# Designing a nanobody against toxin CcdB

The nanobody covers a patch of strands and loops on CcdB, a toxin from Alphaproteobacteria, where charged side chains lie beside hydrophobic ones.

Target sequence: MARFDVHRDRDGSLLLDVQTDSLPYLAIRLMVPLFAIEVAPHPLIATLNPVFQFAGGEVAMMTQYAGAVPQKVLGPVLGSLAAEACAIGRALDMLITGI

Starting nanobody: QVQLVESGGGLVQPRGSLRLSCAASGFTGTPAYMSWYRQAPGKEREMVSTIIPRYGVTNYSDSVKGRFTISRDNAKNTVYLHMNSLKPEDTAVYYCNARTEDGEPWGQGTQVTVSS

Co-folded model of the target and the binder:
């Protein structure tokens, strides 16, 4: 389990792990849902809701829907968006600080 | 095994109204989202509307905004598409789709025909 891992949740959602690797033993992870671009809520706000390629399609990071998820209920890791760390970081900064 | 069954299609006059239903069975829990798509003859299937129950969010294509409303009955695990001010270009087969833990099932489709 690592930051930027993408998990499947029990409802079939894709969840992006945005919690720092410096806090590995917390029982709760901060997760952000990823929605297929065609079903994502609109309008998308460019810095807040970046679009990434994942698993052969485009997904939108719905940063404003971030939530706490108990580590024990997270599903399997389907891949990682570590290569998108800068865009993910900017989205979180936009949500939290407005910068 | 999750199954989706659409109903409520039919022939309707322009400016008329119709309500489509999509009943889910063989599924426990709430799907990540449920969507209505449509496909007219010779055209690609297109998203019409989506509901995302966890966040209470609905989404609509530009072609149906203000005329169609998606809603969900949480108790019955059923999604509705309320179609108002219908136009001949709304004629299509309407399909229900859901994202679940077991995959993305599709319904069989229900025909909506708006007479010209």
């Amino acid at each position: 389990m690592a930051r930027f891992d993408v998990h499947r949740d029990r409802d079939g959602s894709l969840l992006l792990d945005v919690q720092t690797d410096s806090l590995p033993y917390l029982a709760i992870r901060l997760m952000v849902p990823l929605f297929a671009i065609e079903v994502a809520p609109h309008p998308l706000i460019a810095t807040l809701n970046p679009v990434f390629q994942f698993a052969g399609g485009e997904v939108a990071m719905m940063t404003q829907y971030a939530g706490a998820v108990p580590q024990k209920v997270l599903g399997p890791v389907l891949g990682s968006l570590a290569a998108e760390a800068c865009a993910i970081g900017r989205a979180l900064d936009m949500l939290i600080t407005g910068i | 095994q999750v199954q989706l069954v659409e109903s409520g299609g039919g022939l309707v006059q322009p400016r008329g109204s119709l309500r489509l239903s999509c009943a889910a069975s063989g599924f426990t829990g709430t799907p990540a989202y449920m969507s209505w798509y449509r496909q007219a003859p010779g055209k690609e299937r297109e998203m019409v509307s989506t509901i995302i129950p966890r966040y209470g969010v609905t989404n609509y294509s530009d072609s149906v905004k203000g005329r169609f409303t998606i809603s969900r009955d949480n108790a019955k695990n059923t999604v509705y598409l309320h179609m108002n001010s219908l136009k001949p270009e709304d004629t299509a087969v309407y399909y229900c789709n859901a994202r679940t833990e077991d995959g993305e099932p599709w319904g069989q489709g229900t025909q909506v025909t708006v007479s010209s």

Numbering is sequential along each chain and follows no antibody scheme. All structures and binding changes come from a model's prediction of each variant's interface, not from measurement.

Each variant is built on, and compared with, the current lead, the best design so far. Mutations are always in the nanobody.

## The loop around target D11

Problem: What does R99E do in CDR3?

Solution: The variant ranks far worse. R99 packs against target G12 and hydrogen-bonds to its backbone, whereas the glutamate variant cannot be placed reliably. A shorter acid probably suits this loop poorly, with target D9 and D11 nearby.

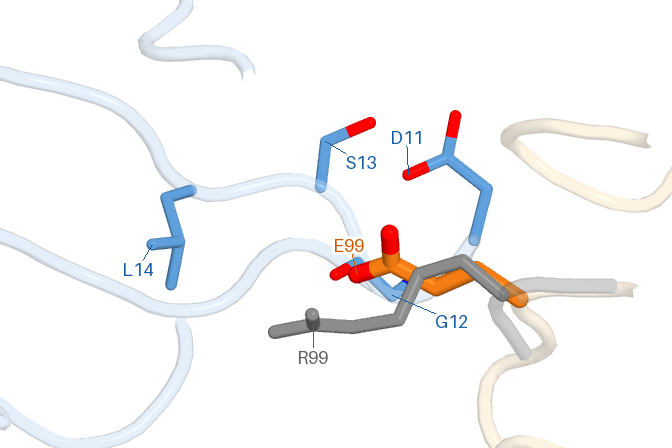
R99E laid onto the earlier pose near target D11, G12 and S13, with the old side chain gray, the new one orange and target residues blue. These views use one predicted model apiece and draw its polar contacts as dashes; the description keeps to bonds found in a majority of the models.

Problem: How does A32K fare in CDR1?

Solution: The modelled interface deteriorates sharply. A32 rests against target D11 and S13, with a backbone-to-backbone hydrogen bond to D11. Lysine leaves the binding position uncertain, perhaps because so close an approach requires a small residue.

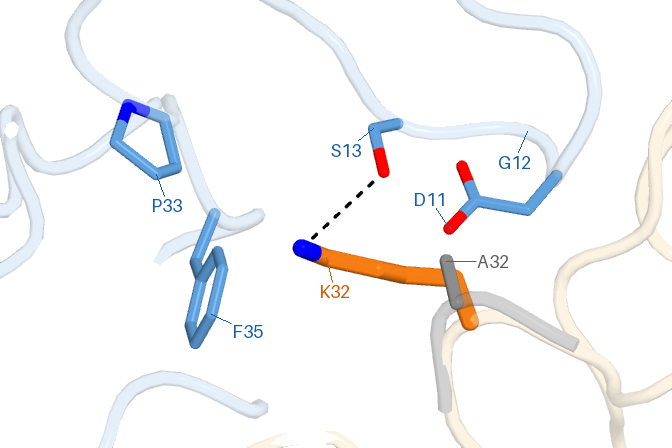
A32K near target D11, G12 and S13.

## Around target E38 and V39

Problem: What follows from E104R in CDR3?

Solution: It is predicted to bind more tightly and becomes the current lead. E104 has no lasting target contact, but arginine supplies the complementary charge for a salt bridge with target E38. Binder N59 also gains contact with target P41.

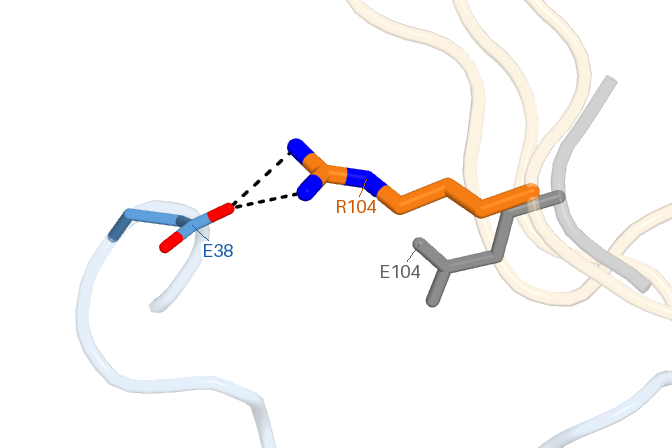
E104R beside target E38.

Problem: What is the effect of Y33E in CDR1?

Solution: This variant ranks far lower. Y33 lies against target V39, and with glutamate the model finds no dependable arrangement. A charged group is probably a poor substitute for a ring on this hydrophobic surface.

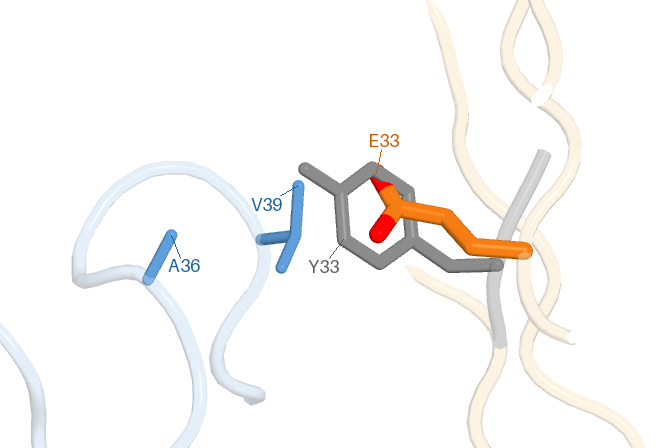
Y33E near target A36 and V39.

## The target's R8–G12 stretch and F35

Problem: How does R99Y compare?

Solution: It ranks worse. Tyrosine keeps the contact with target G12 and removes a positive charge close to target R8, but binder E101 loses its contact with target R10. Arginine may help position CDR3 despite the neighbouring like charge.

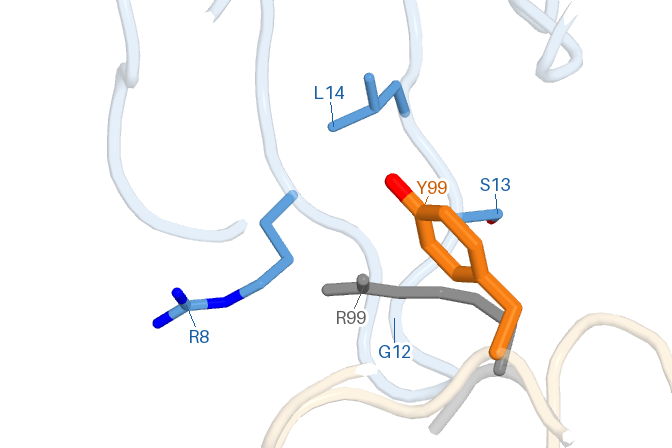
R99Y near target R8, G12 and S13.

Problem: What does I52F do in CDR2?

Solution: The modelled interface improves, and the mutation is carried forward. Isoleucine touches target F35, while phenylalanine reaches both F35 and V39. The larger ring plausibly covers more of this hydrophobic patch.

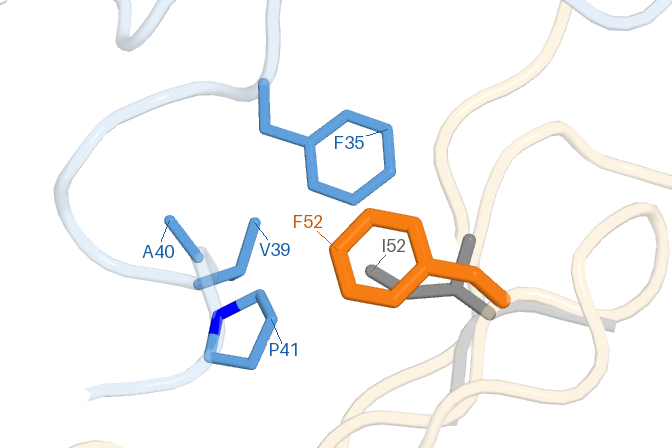
I52F near target F35, V39 and P41.

Problem: What happens with R54F in CDR2?

Solution: Predicted binding is much weaker. R54 forms salt bridges with target D9 and D11. Phenylalanine offers these acids neither charge nor hydrogen bonds, and it makes no stable target contact.

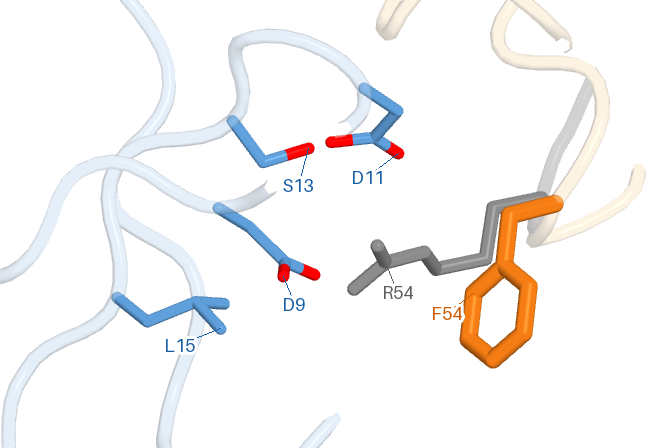
R54F near target D9 and D11.

## CDR2 and its neighbours

Problem: How does R54H+N59D fare?

Solution: The pair ranks far worse, with no reliable placement. Histidine is shorter than R54 and mostly neutral, so it probably cannot bridge target D9 and D11. N59 touches target P41 and hydrogen-bonds to the V39 and A40 backbone, but aspartate lacks its side-chain donor. Either mutation could be responsible.

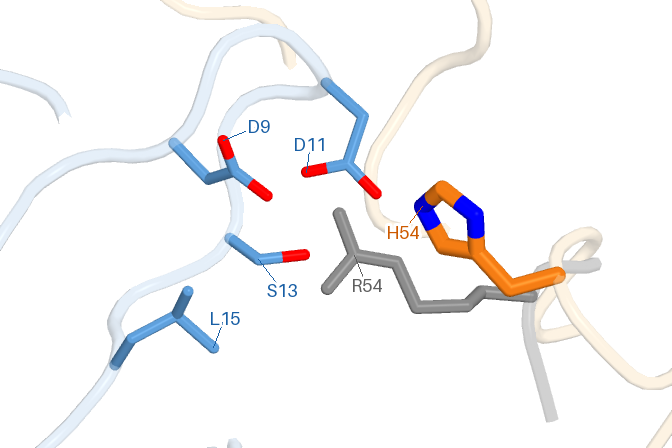
R54H laid onto the earlier pose near target D9 and D11.

Problem: What is the result of Y55F+T100I?

Solution: The variant ranks higher and becomes the current lead. Without tyrosine's hydroxyl, binder F55 still lies against target P33 and F35 but no longer touches Y65. In CDR3, position 100 only grazes target D11 and G12, before and after. The contacts do not explain the gain, and neither mutation can be credited alone.

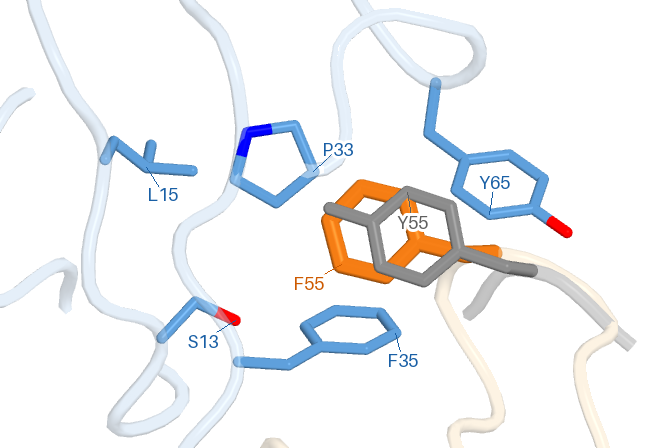
Y55F near target P33, F35 and Y65.

Problem: What does Y33M do?

Solution: It is expected to hurt. Methionine keeps the contact with target V39, so the loss may reflect how a broad, rigid ring fits there better than a flexible chain.

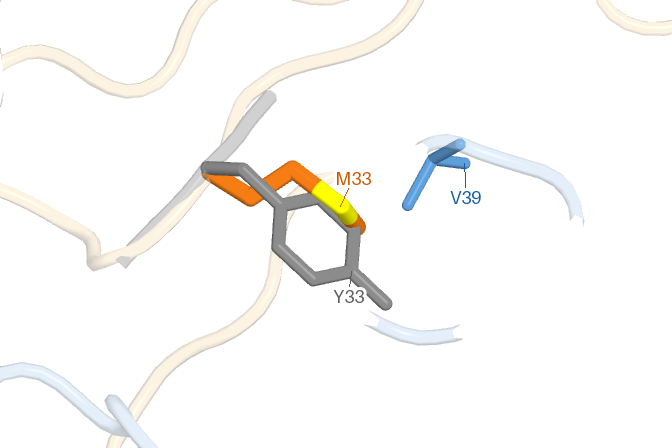
Y33M beside target V39.

Problem: How does T58I in CDR2 compare?

Solution: The ranking is essentially unchanged, and the lead keeps T58. Threonine only brushes target P41 and isoleucine has no persistent contact, although binder V57 gains one with target F35. This side chain appears peripheral.

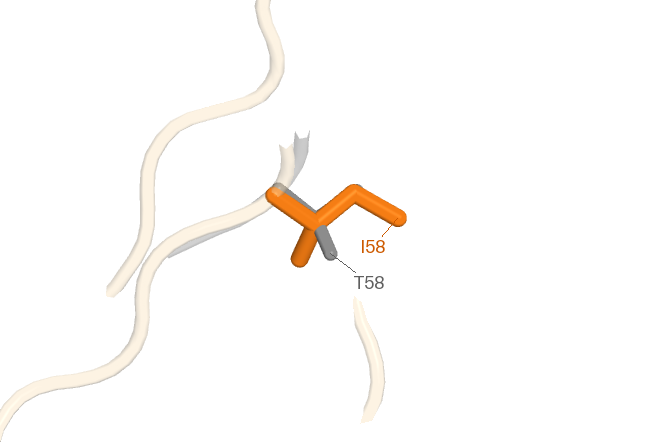
T58I, with no target residue close enough to be drawn.

Problem: What follows from R54N+N59V?

Solution: The variant is predicted to bind more weakly. At position 54, one hydrogen bond to target D11 replaces two salt bridges. Binder V59 touches target A40 and P41 but cannot make asparagine's hydrogen bonds, and binder V57 loses contact with P41. Both mutations give up polar interactions, and their shares are unknown.

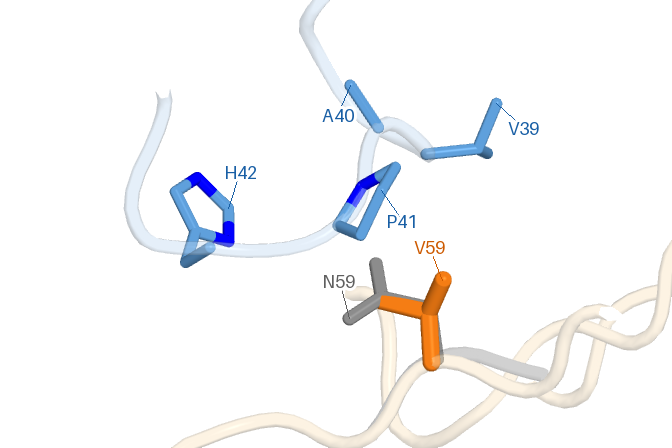
N59V near target V39, A40 and P41.

Problem: What is the effect of A32E+F55R?

Solution: The modelled interface deteriorates greatly, and the nanobody's position becomes uncertain. Glutamate puts bulk and negative charge where A32 nestles against target D11, G12 and S13. Arginine replaces the ring lying on target P33 and F35 with a charged chain. Either could be a mismatch.

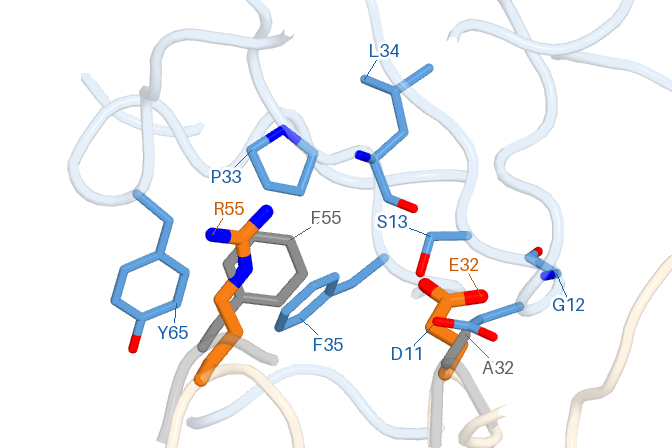
A32E+F55R near target D11, S13, P33 and F35.

## The CDR3 loop

Problem: What happens with R104G?

Solution: It ranks far lower. Glycine loses the salt bridge to target E38, binder R99 leaves target G12, and binder E101 leaves target R10. A new salt bridge between binder D102 and target R8 does not compensate. Glycine's flexibility may let the loop rearrange.

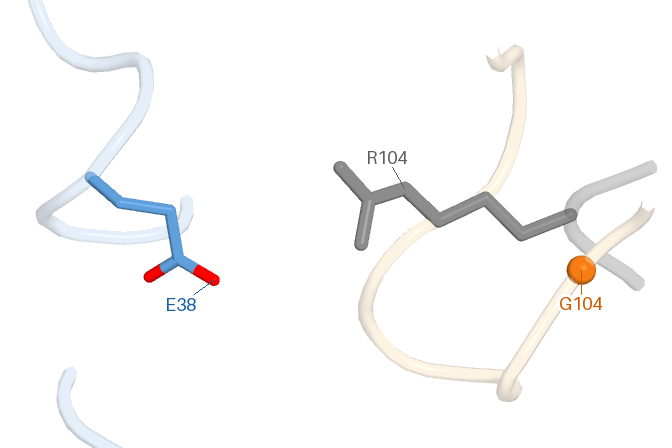
R104G beside target E38.

Problem: How does R99S+R104K fare?

Solution: Much weaker binding is predicted. Lysine preserves the salt bridge to target E38. Serine, however, merely grazes target D11 where R99 packs against R8 and G12, and binder E101 loses target R10. This points toward position 99, though the pairing leaves it unproven.

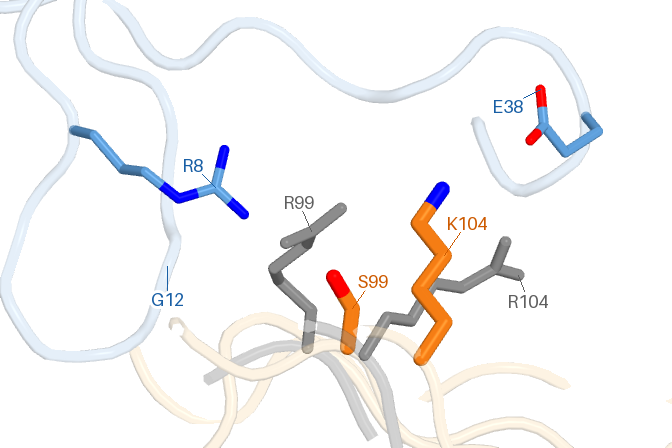
R99S+R104K near target R8, G12 and E38.

## The target's F35–P41 stretch and R10

Problem: What does F52H+N59D do?

Solution: The pair ranks far worse and yields no trustworthy arrangement. Histidine puts a polar ring where F52 covers target F35 and V39. Aspartate again removes a likely donor to the target's V39 and A40 backbone. The two effects cannot be separated.

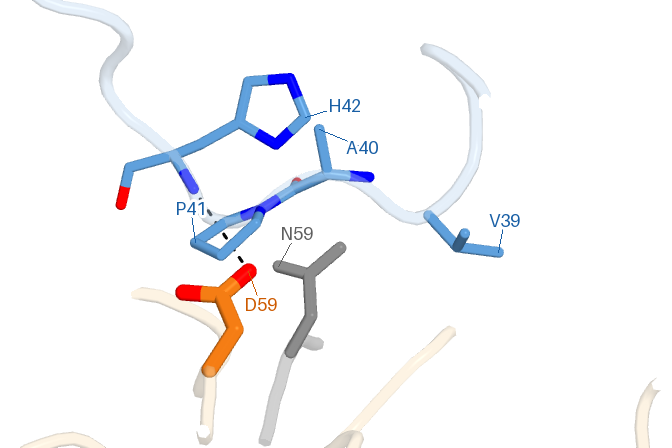
N59D near target V39, A40 and P41.

Problem: How does F52I+E101Y compare?

Solution: It ranks lower. Isoleucine keeps target F35 but loses V39, while tyrosine at 101 keeps target R10 and adds R8. The earlier I52F result suggests the reversal contributes, leaving tyrosine's own effect unclear.

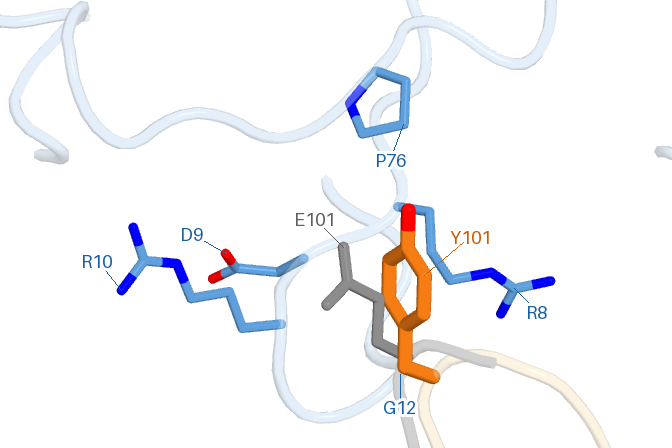
E101Y near target R8 and R10.

Problem: What is the result of T50I in CDR2?

Solution: It is expected to hurt considerably. Both residues touch target V39, but with isoleucine binder N59 loses its hydrogen bond to the V39 backbone and binder V57 loses target P41. The extra bulk may push these neighbours out of place.

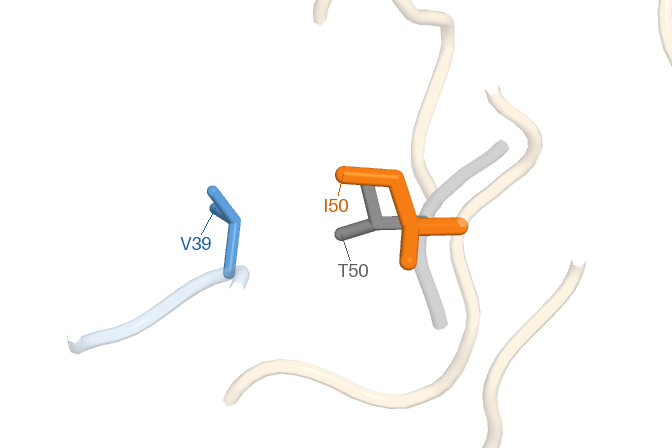
T50I beside target V39.

## The whole interface

The best design carries I52F+Y55F+T100I+E104R. It ranks far higher than the starting nanobody, and its interface is predicted with confidence.

Final sequence: QVQLVESGGGLVQPRGSLRLSCAASGFTGTPAYMSWYRQAPGKEREMVSTIFPRFGVTNYSDSVKGRFTISRDNAKNTVYLHMNSLKPEDTAVYYCNARIEDGRPWGQGTQVTVSS

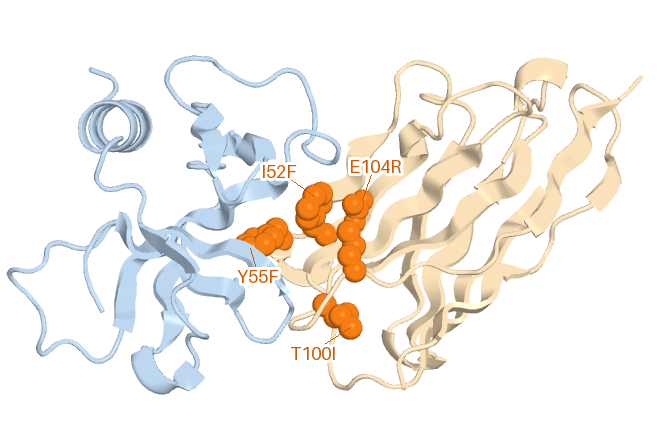
The final complex, with the target pale blue, the binder pale orange and side chains that differ from the start shown as orange spheres.

## What this target wants

The predictions favor positive side chains opposite the target's acids: binder R54 against D9 and D11, and binder R104 against E38. Lysine also reaches E38, but is seen only in a pair that ranks far worse. Arginine at 99, lying against target G12, outranks the alternatives tried despite nearby target R8.

On the hydrophobic patch, the predictions favor aromatic rings: binder Y33 on target V39, F52 on F35 and V39, and F55 on P33 and F35. The gain seen with F55 cannot be separated from that of I100.

Close approaches appear to need compact residues: binder A32 against the target's D11 loop, T50 beside target V39, and N59 hydrogen-bonding to the V39 and A40 backbone, although N59 is only changed in pairs.

The predictions argue against extra bulk at binder positions 32 and 50, an acid at 33 or 99, and loss of the positive charge at 54 or 104.